The surface this nanobody covers on the ribosomal silencing factor RsfS combines a face of beta strands with neighbouring loops and helices. It presents aromatic and aliphatic side chains alongside several charged ones.

Target sequence: MELNDRQIVELACKTLAEKKAVDIKIIEVVGMTDITDYFIVCSGRSMPQVKALCENLEEKMEENGVFARRKEGAETGRWIVIDYLNVVVHIFHHETREFYQLDKLWNNGNNVVDYGE

Starting nanobody: EVQLVESGGGLVQPGGSLRLSCAASGFTVFLYLVAWFRQAPGKEREGVSGIFRLLRKIYYADSVKGRFTISSDNAKNTVYLQMNSLRPEDTAVYYCARAAIGLPPGLSPEDFAYWGKGTLVTVSS

This is the structural model for those sequences.
């Protein structure tokens, strides 16, 4: 059974939360851009944790038949982008997240949800 | 595999216009900083303009502000450089490049990981 977009978002967020990702936010960007439907943004406290979050997420998603079109940034652990077509996951080192403030840039007032708070 | 293919270069008179295209494959241009660089004979490669749609940032070198416009088309996965009011000093090979992820955005060539082969622009009276 194929997962729909909301199920993919839930699976990703659940996996990231179980692996102790910090400050997981879901940003619905439908109507704001045509490249995807959701951004998921989270942080790791260290570059090794950021890399581990990415590895664990990929493993869990693949177990459920969901495969990334593209993954970048895993080598450094500063900012990993994982493109699941209608869902793009951003795993940041906390300092890099503070610098870019991606979730603020794409916040329209009612399209951002904190996962697990 | 990441590829960047430039087109649109040519010979043009001073005051003329050209539009350069950078067709990208292997990545989504919206998610990354994509930039134009240029290199004149005997000179160092310099940043011209960049676009980072994800971060809502557009960059121009001072020498081209008001004359050049960078844009992108997500459906075609293509970045454009509209060059107006061209001058002889704009003569160069123009390169499209994509930045490495995780570095501060800007137009420093050492921060760019993927490069096209370039397209020649000649502005001659």
């Amino acid at each position: 059974m194929e997962l729909n977009d909301r199920q993919i978002v839930e699976l990703a967020c659940k996996t990231l939360a179980e692996k102790k990702a910090v400050d997981i936010k879901i940003i619905e960007v439908v109507g704001m851009t045509d490249i995807t439907d959701y951004f998921i943004v989270c942080s790791g406290r260290s570059m090794p944790q950021v890399k581990a979050l990415c590895e664990n997420l990929e493993e869990k998603m693949e177990e459920n038949g969901v495969f990334a079109r593209r993954k970048e940034g895993a080598e450094t652990g500063r900012w990993i982008v994982i493109d699941y077509l209608n869902v793009v996951v951003h795993i940041f080192h906390h300092e890099t997240r503070e610098f870019y403030q991606l979730d603020k840039l794409w916040n329209n007032g009612n399209n951002v949800v904190d996962y697990g708070e | 595999e990441v590829q960047l293919v430039e087109s649109g270069g040519g010979l043009v008179q001073p005051g003329g216009s050209l539009r350069l295209s950078c067709a990208a494959s292997g990545f989504t241009v919206f998610l990354y900083l994509v930039a134009w660089f240029r290199q004149a004979p005997g000179k160092e490669r310099e940043g011209v303009s960049g676009i980072f749609r994800l971060l809502r940032k557009i960059y121009y070198a001072d020498s081209v502000k008001g004359r050049f416009t960078i844009s992108s088309d997500n459906a075609k996965n293509t970045v454009y450089l509209q060059m107006n009011s061209l001058r002889p000093e704009d003569t160069a090979v123009y390169y499209c490049a994509r930045a490495a992820i995780g570095l501060p955005p800007g137009l420093s060539p050492e921060d760019f990981a993927y490069w096209g082969k370039g397209t020649l622009v000649t502005v001659s009276s």

The structures and binding effects described here are all computed, and none has been measured. Residues are numbered sequentially along each chain, without an antibody numbering scheme. Each step makes one substitution in the parent sequence, meaning the best design so far, and is compared with it.

Q: The binder's L54, in CDR2, packs against the target's F39, W79, H90 and L102, and its backbone hydrogen-bonds to W106. What does L54R do?

A: The variant is predicted to bind far worse, and the parent sequence stays. No reliable bound structure emerges, so arginine's contacts are unknown. A long, charged side chain is probably a poor match for a largely nonpolar pocket that fits leucine.

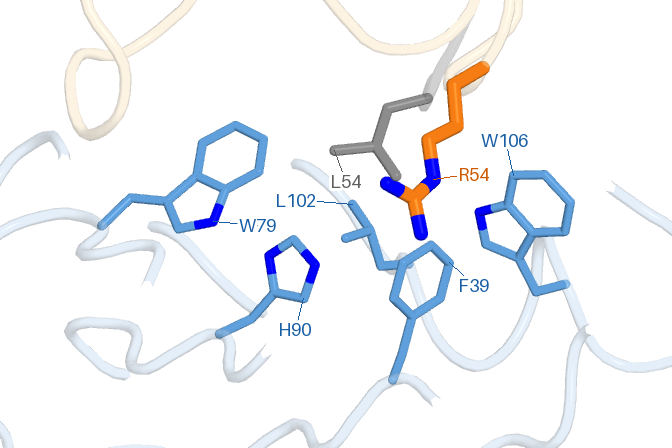
L54R beside the target's F39, W79, H90, L102 and W106, with the old side chain in gray, the new one in orange and target residues in blue. Throughout, dashed lines are the polar contacts of just the one model drawn; the description keeps to bonds found in a majority of the models.

Q: L54W puts an aromatic ring where the binder's leucine meets the target's F39, W79, H90 and L102. How does it fare?

A: The predicted effect is strongly negative, and leucine is retained. Again the complex cannot be modelled with confidence. Hydrophobic character alone seems insufficient here, and the broad, rigid indole may not fit the available space.

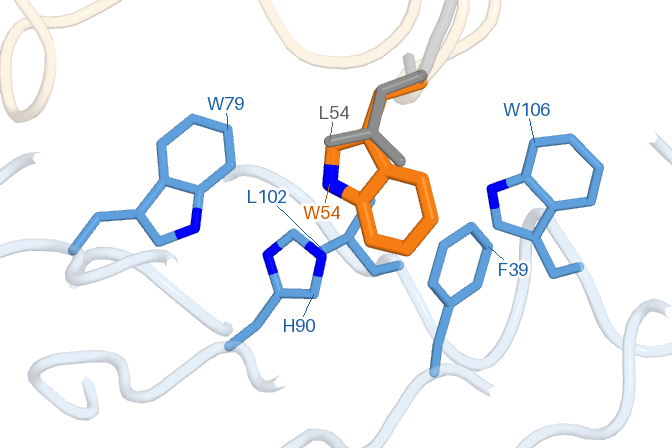
L54W with the target's F39, W79, H90, L102 and W106.

Q: In CDR3, the binder's I101 rests on the target's strand residues W79 and V81. What follows from I101D?

A: This design is expected to be a much weaker binder and is set aside. It has no dependable placement on the target. Aspartate holds a negative charge close to the backbone, which is likely costly beside nonpolar residues and the target's acidic E72.

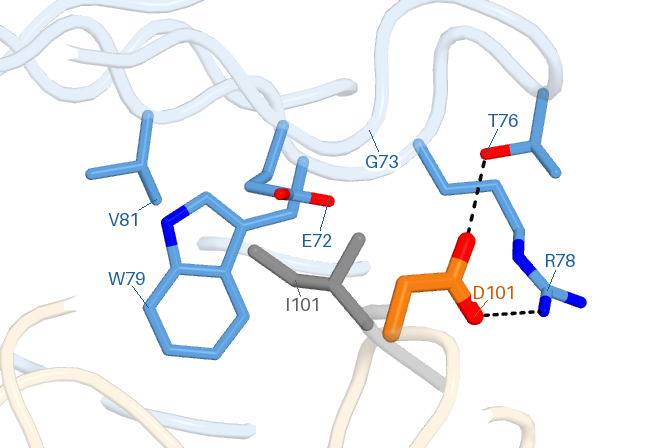
I101D with the target's E72, G73, T76, R78, W79 and V81.

Q: The binder's G102, also in CDR3, only grazes the target's R78, W79 and Y100. What is the effect of G102Y?

A: It ranks worse, so glycine stays. The binding arrangement becomes uncertain, leaving no tyrosine contacts to interpret. The ring may crowd the interface, or the loop may need a backbone shape that glycine adopts more easily.

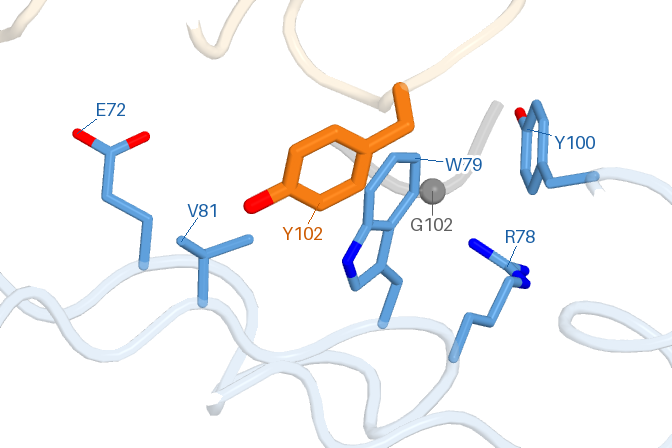
G102Y, laid onto the earlier design's pose, with the target's E72, R78, W79, V81 and Y100.

Q: The binder's L103, in CDR3, makes a backbone hydrogen bond to the target's Y100. What happens when L103G removes its side chain?

A: Predicted binding is about the same, and the parent sequence is kept. Glycine preserves the hydrogen bond, although the binder's P105 no longer leans on Y100. This suggests that the position contributes mainly through its backbone.

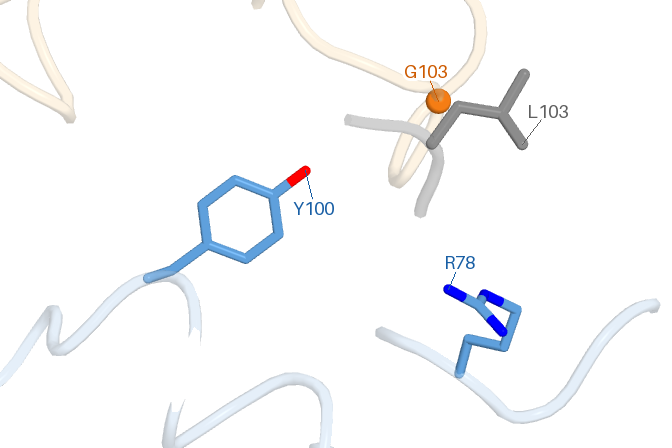
L103G with the target's R78 and Y100.

Q: Next along CDR3, the binder's P104 lightly brushes the target's Y100. How does P104T compare?

A: The predicted effect is neutral, and the substitution is not carried forward. Threonine makes the same marginal contact. Proline's rigid ring appears dispensable at this edge of the interface.

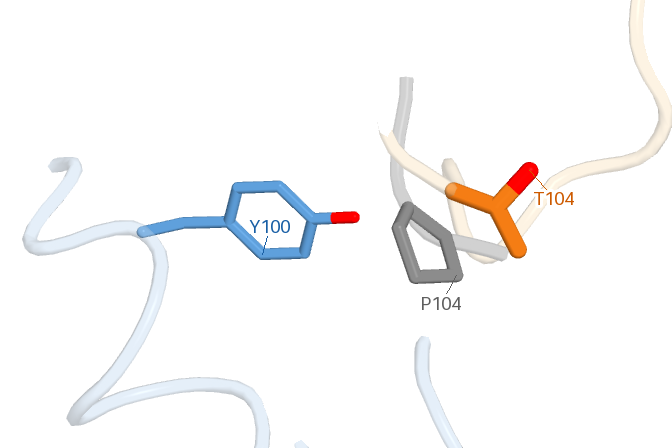
P104T with the target's Y100.

Q: L54G takes away the CDR2 side chain that lies among the target's F39, W79, H90 and L102. What is the result?

A: The design ranks far worse and is dropped. No trustworthy complex is obtained. Glycine presumably leaves the pocket empty. Taken with arginine and tryptophan, this points to a site that needs a nonpolar side chain of about leucine's size and shape.

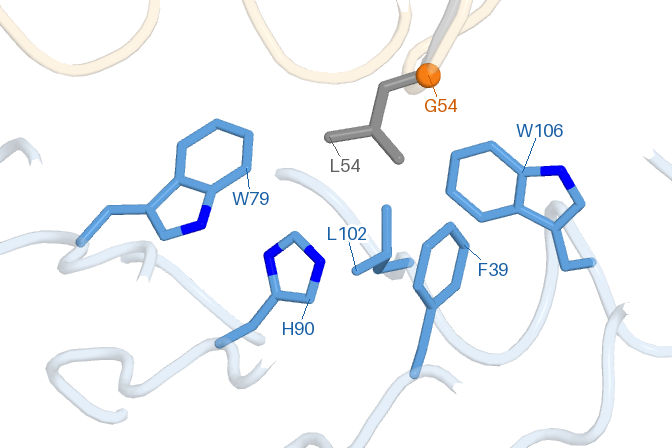
L54G with the target's F39, W79, H90, L102 and W106.

Q: The binder's D111, late in CDR3, has no persistent contact with the target. What does D111N do?

A: The variant is predicted to bind better and becomes the parent sequence. Asparagine makes no lasting contact either, so the contacts do not explain the gain. Removing a negative charge might ease long-range repulsion from the acidic target or alter the loop's shape, but both ideas are conjecture.

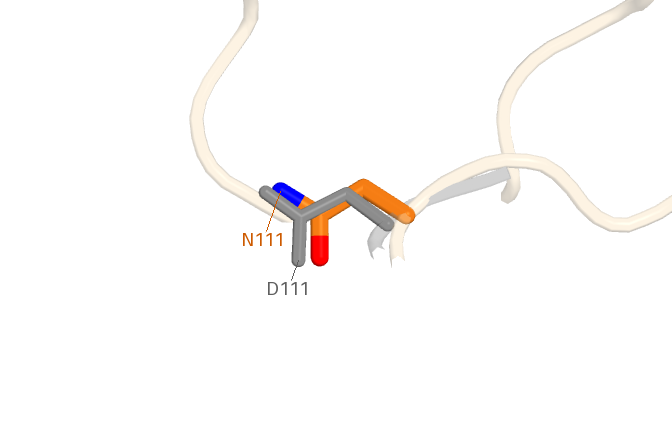
D111N, with no target residue close enough to be drawn.

Q: In the parent sequence, which now carries N111, the binder's I101 packs against the target's E72, W79 and V81. How does I101Q fare?

A: The predicted effect is positive, and Q101 is carried forward. Glutamine still lies against W79 and adds a hydrogen bond to that residue's backbone, while packing on E72 and V81 disappears. Elsewhere, the binder's F52 loses its packing on W79 and its P105 loses that on Y100. The binder's R98 also no longer sits close to the target's like-charged R70.

The new hydrogen bond is a plausible source of the gain, perhaps helped by reduced repulsion. Unlike aspartate, glutamine is neutral, has a longer reach and can donate a hydrogen bond.

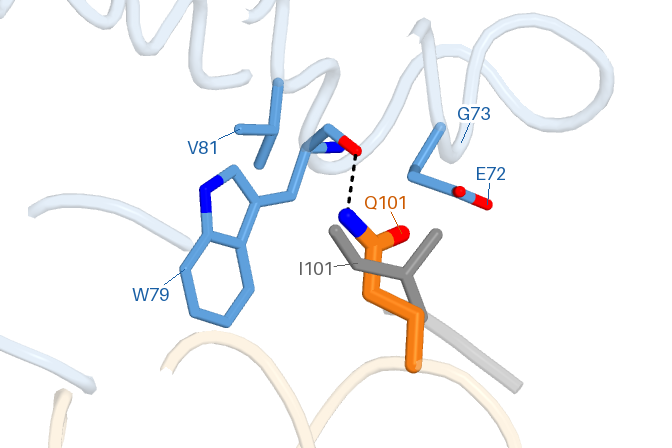
I101Q with the target's E72, G73, W79 and V81.

Q: The binder's R56, in CDR2, lies along the target's helical residues L105 and W106 and hydrogen-bonds to the backbone of L105. What comes of R56G?

A: A weaker binder is expected, so arginine remains. Glycine has no sustained contact with the target, and new packing between the binder's L54 and the target's W106 apparently does not compensate. Arginine probably suits this spot because its long stem can cover nonpolar groups while its tip donates hydrogen bonds.

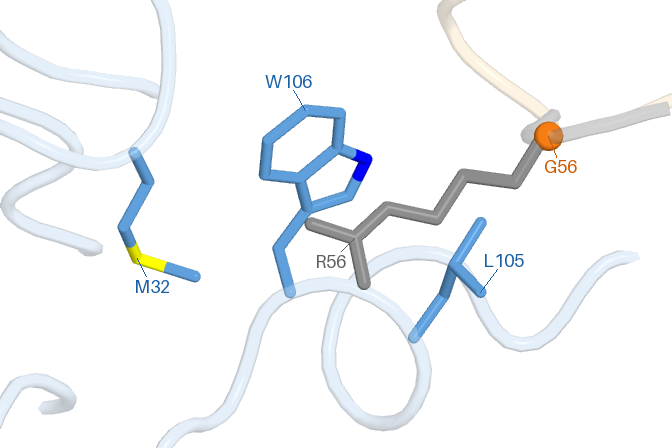
R56G with the target's M32, L105 and W106.

Q: In CDR1, the binder's L31 makes only glancing contact with the target's V81. What is the effect of L31Y?

A: This design ranks better and takes over as the parent sequence, keeping Q101 and N111. Tyrosine packs against the target's I35, V81, V88 and H90. Its larger ring likely fills a mostly hydrophobic patch that leucine hardly reaches.

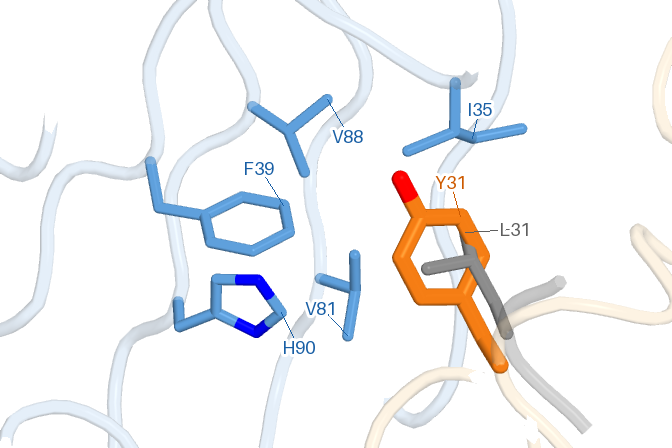
L31Y with the target's I35, F39, V81, V88 and H90.

Q: The binder's G26, at the start of CDR1, hydrogen-bonds through its backbone to the target's R70. What does G26P do?

A: Predicted binding is essentially unchanged, and glycine is kept. The backbone bond to R70 survives. Proline has no amide hydrogen but retains a carbonyl oxygen, which is presumably the group that arginine engages.

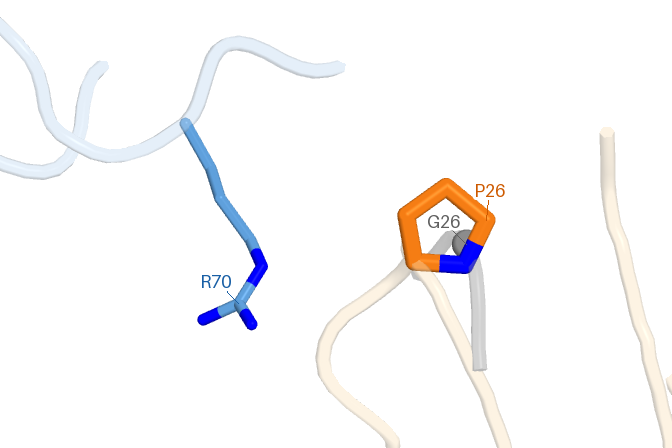
G26P with the target's R70.

Q: The binder's Y31 packs against the target's I35, V81, V88 and H90. What happens when Y31F removes its hydroxyl group?

A: The two designs rank about equally, and the parent sequence keeps tyrosine. Phenylalanine stays against V81 and V88 but loses the packing on I35 and H90. The aromatic ring over the two valines therefore seems to supply most of the advantage over leucine.

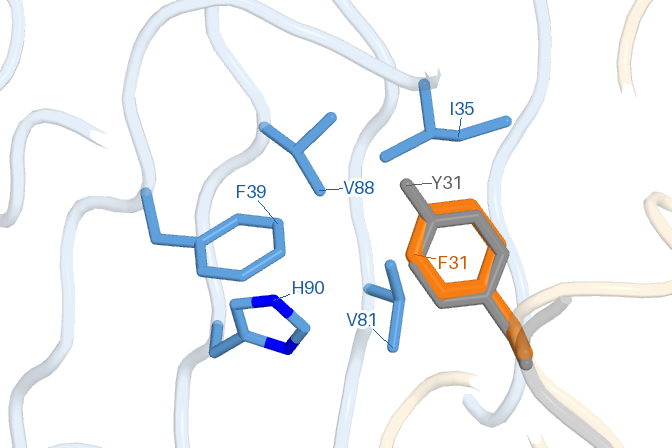
Y31F with the target's I35, F39, V81, V88 and H90.

Q: The binder's Q101 packs on the target's W79 and hydrogen-bonds to its backbone. How does Q101G compare?

A: It is predicted to bind worse, so glutamine stays. Glycine holds no steady contact with the target. Packing and hydrogen bond vanish together, so their shares cannot be separated. Across the variants tried, this position seems to favor an uncharged side chain that reaches W79, preferably with a polar tip.

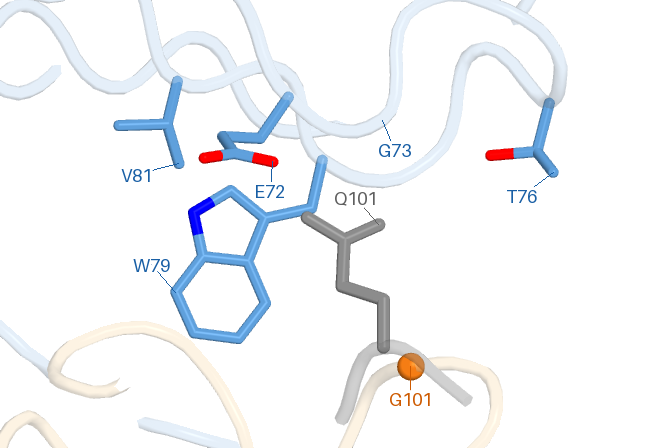
Q101G with the target's E72, G73, T76, W79 and V81.

Q: L103T places a small, polar, branched side chain at the CDR3 position whose backbone bonds to the target's Y100. What is the outcome?

A: The predicted effect is strongly negative, and leucine is retained. Threonine loses the bond to Y100 and makes no other lasting contact, while the binder's T28 gains a hydrogen bond to the target's E72. Since glycine was tolerated, though in an earlier parent sequence, the loss of leucine's bulk is an unlikely cause. Threonine branches right next to the backbone and may disfavor the loop shape that reaches Y100.

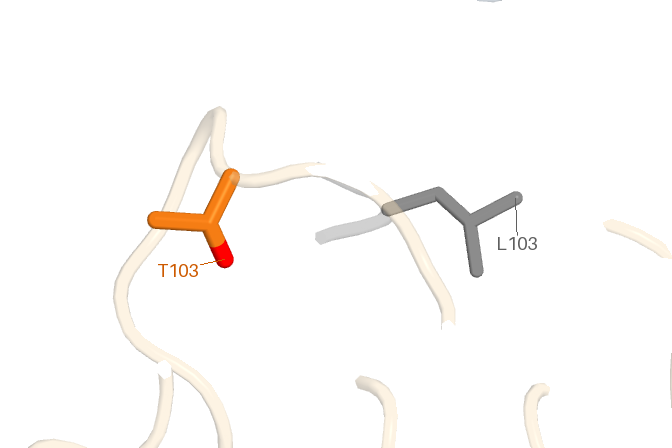
L103T, with the old binder laid onto the new pose and no target residue close enough to be drawn.

The best design overall carries L31Y, I101Q and D111N. It is predicted to bind far better than the starting nanobody, and its interface is modelled with confidence.

Final sequence: EVQLVESGGGLVQPGGSLRLSCAASGFTVFYYLVAWFRQAPGKEREGVSGIFRLLRKIYYADSVKGRFTISSDNAKNTVYLQMNSLRPEDTAVYYCARAAQGLPPGLSPENFAYWGKGTLVTVSS

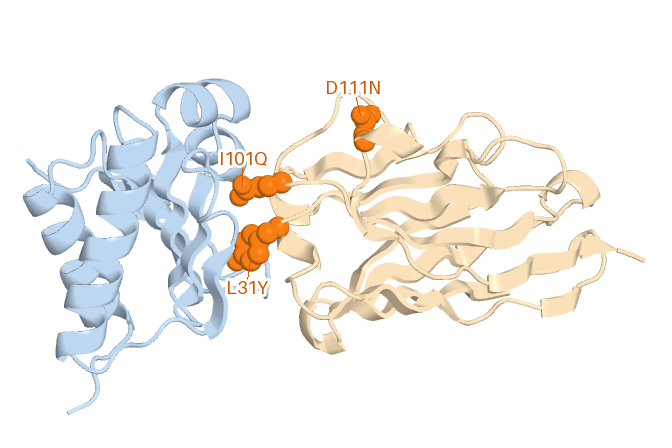
The whole final complex, with the target in pale blue, the binder in pale orange and the side chains that differ from the start as orange spheres.

For this target, the predictions favor a binder with leucine at position 54, filling the pocket formed by the target's F39, W79, H90 and L102. They favor an aromatic ring at binder position 31 over the target's V81 and V88, glutamine at 101 to pack and hydrogen-bond at W79, and arginine at 56 along L105 and W106. Binder position 103 should preserve the backbone bond to the target's Y100, as leucine and glycine do. Asparagine is preferred to aspartate at 111, for reasons that remain unclear.

The binder's F30, Y32, L55 and N74 also contact the target in the final model, but their preferences are untested. Positions 26 and 104 each tolerate the one alternative tried. The predictions argue against charge, extra bulk or an empty pocket at 54, aspartate or glycine at 101, glycine at 56, tyrosine at 102 and threonine at 103.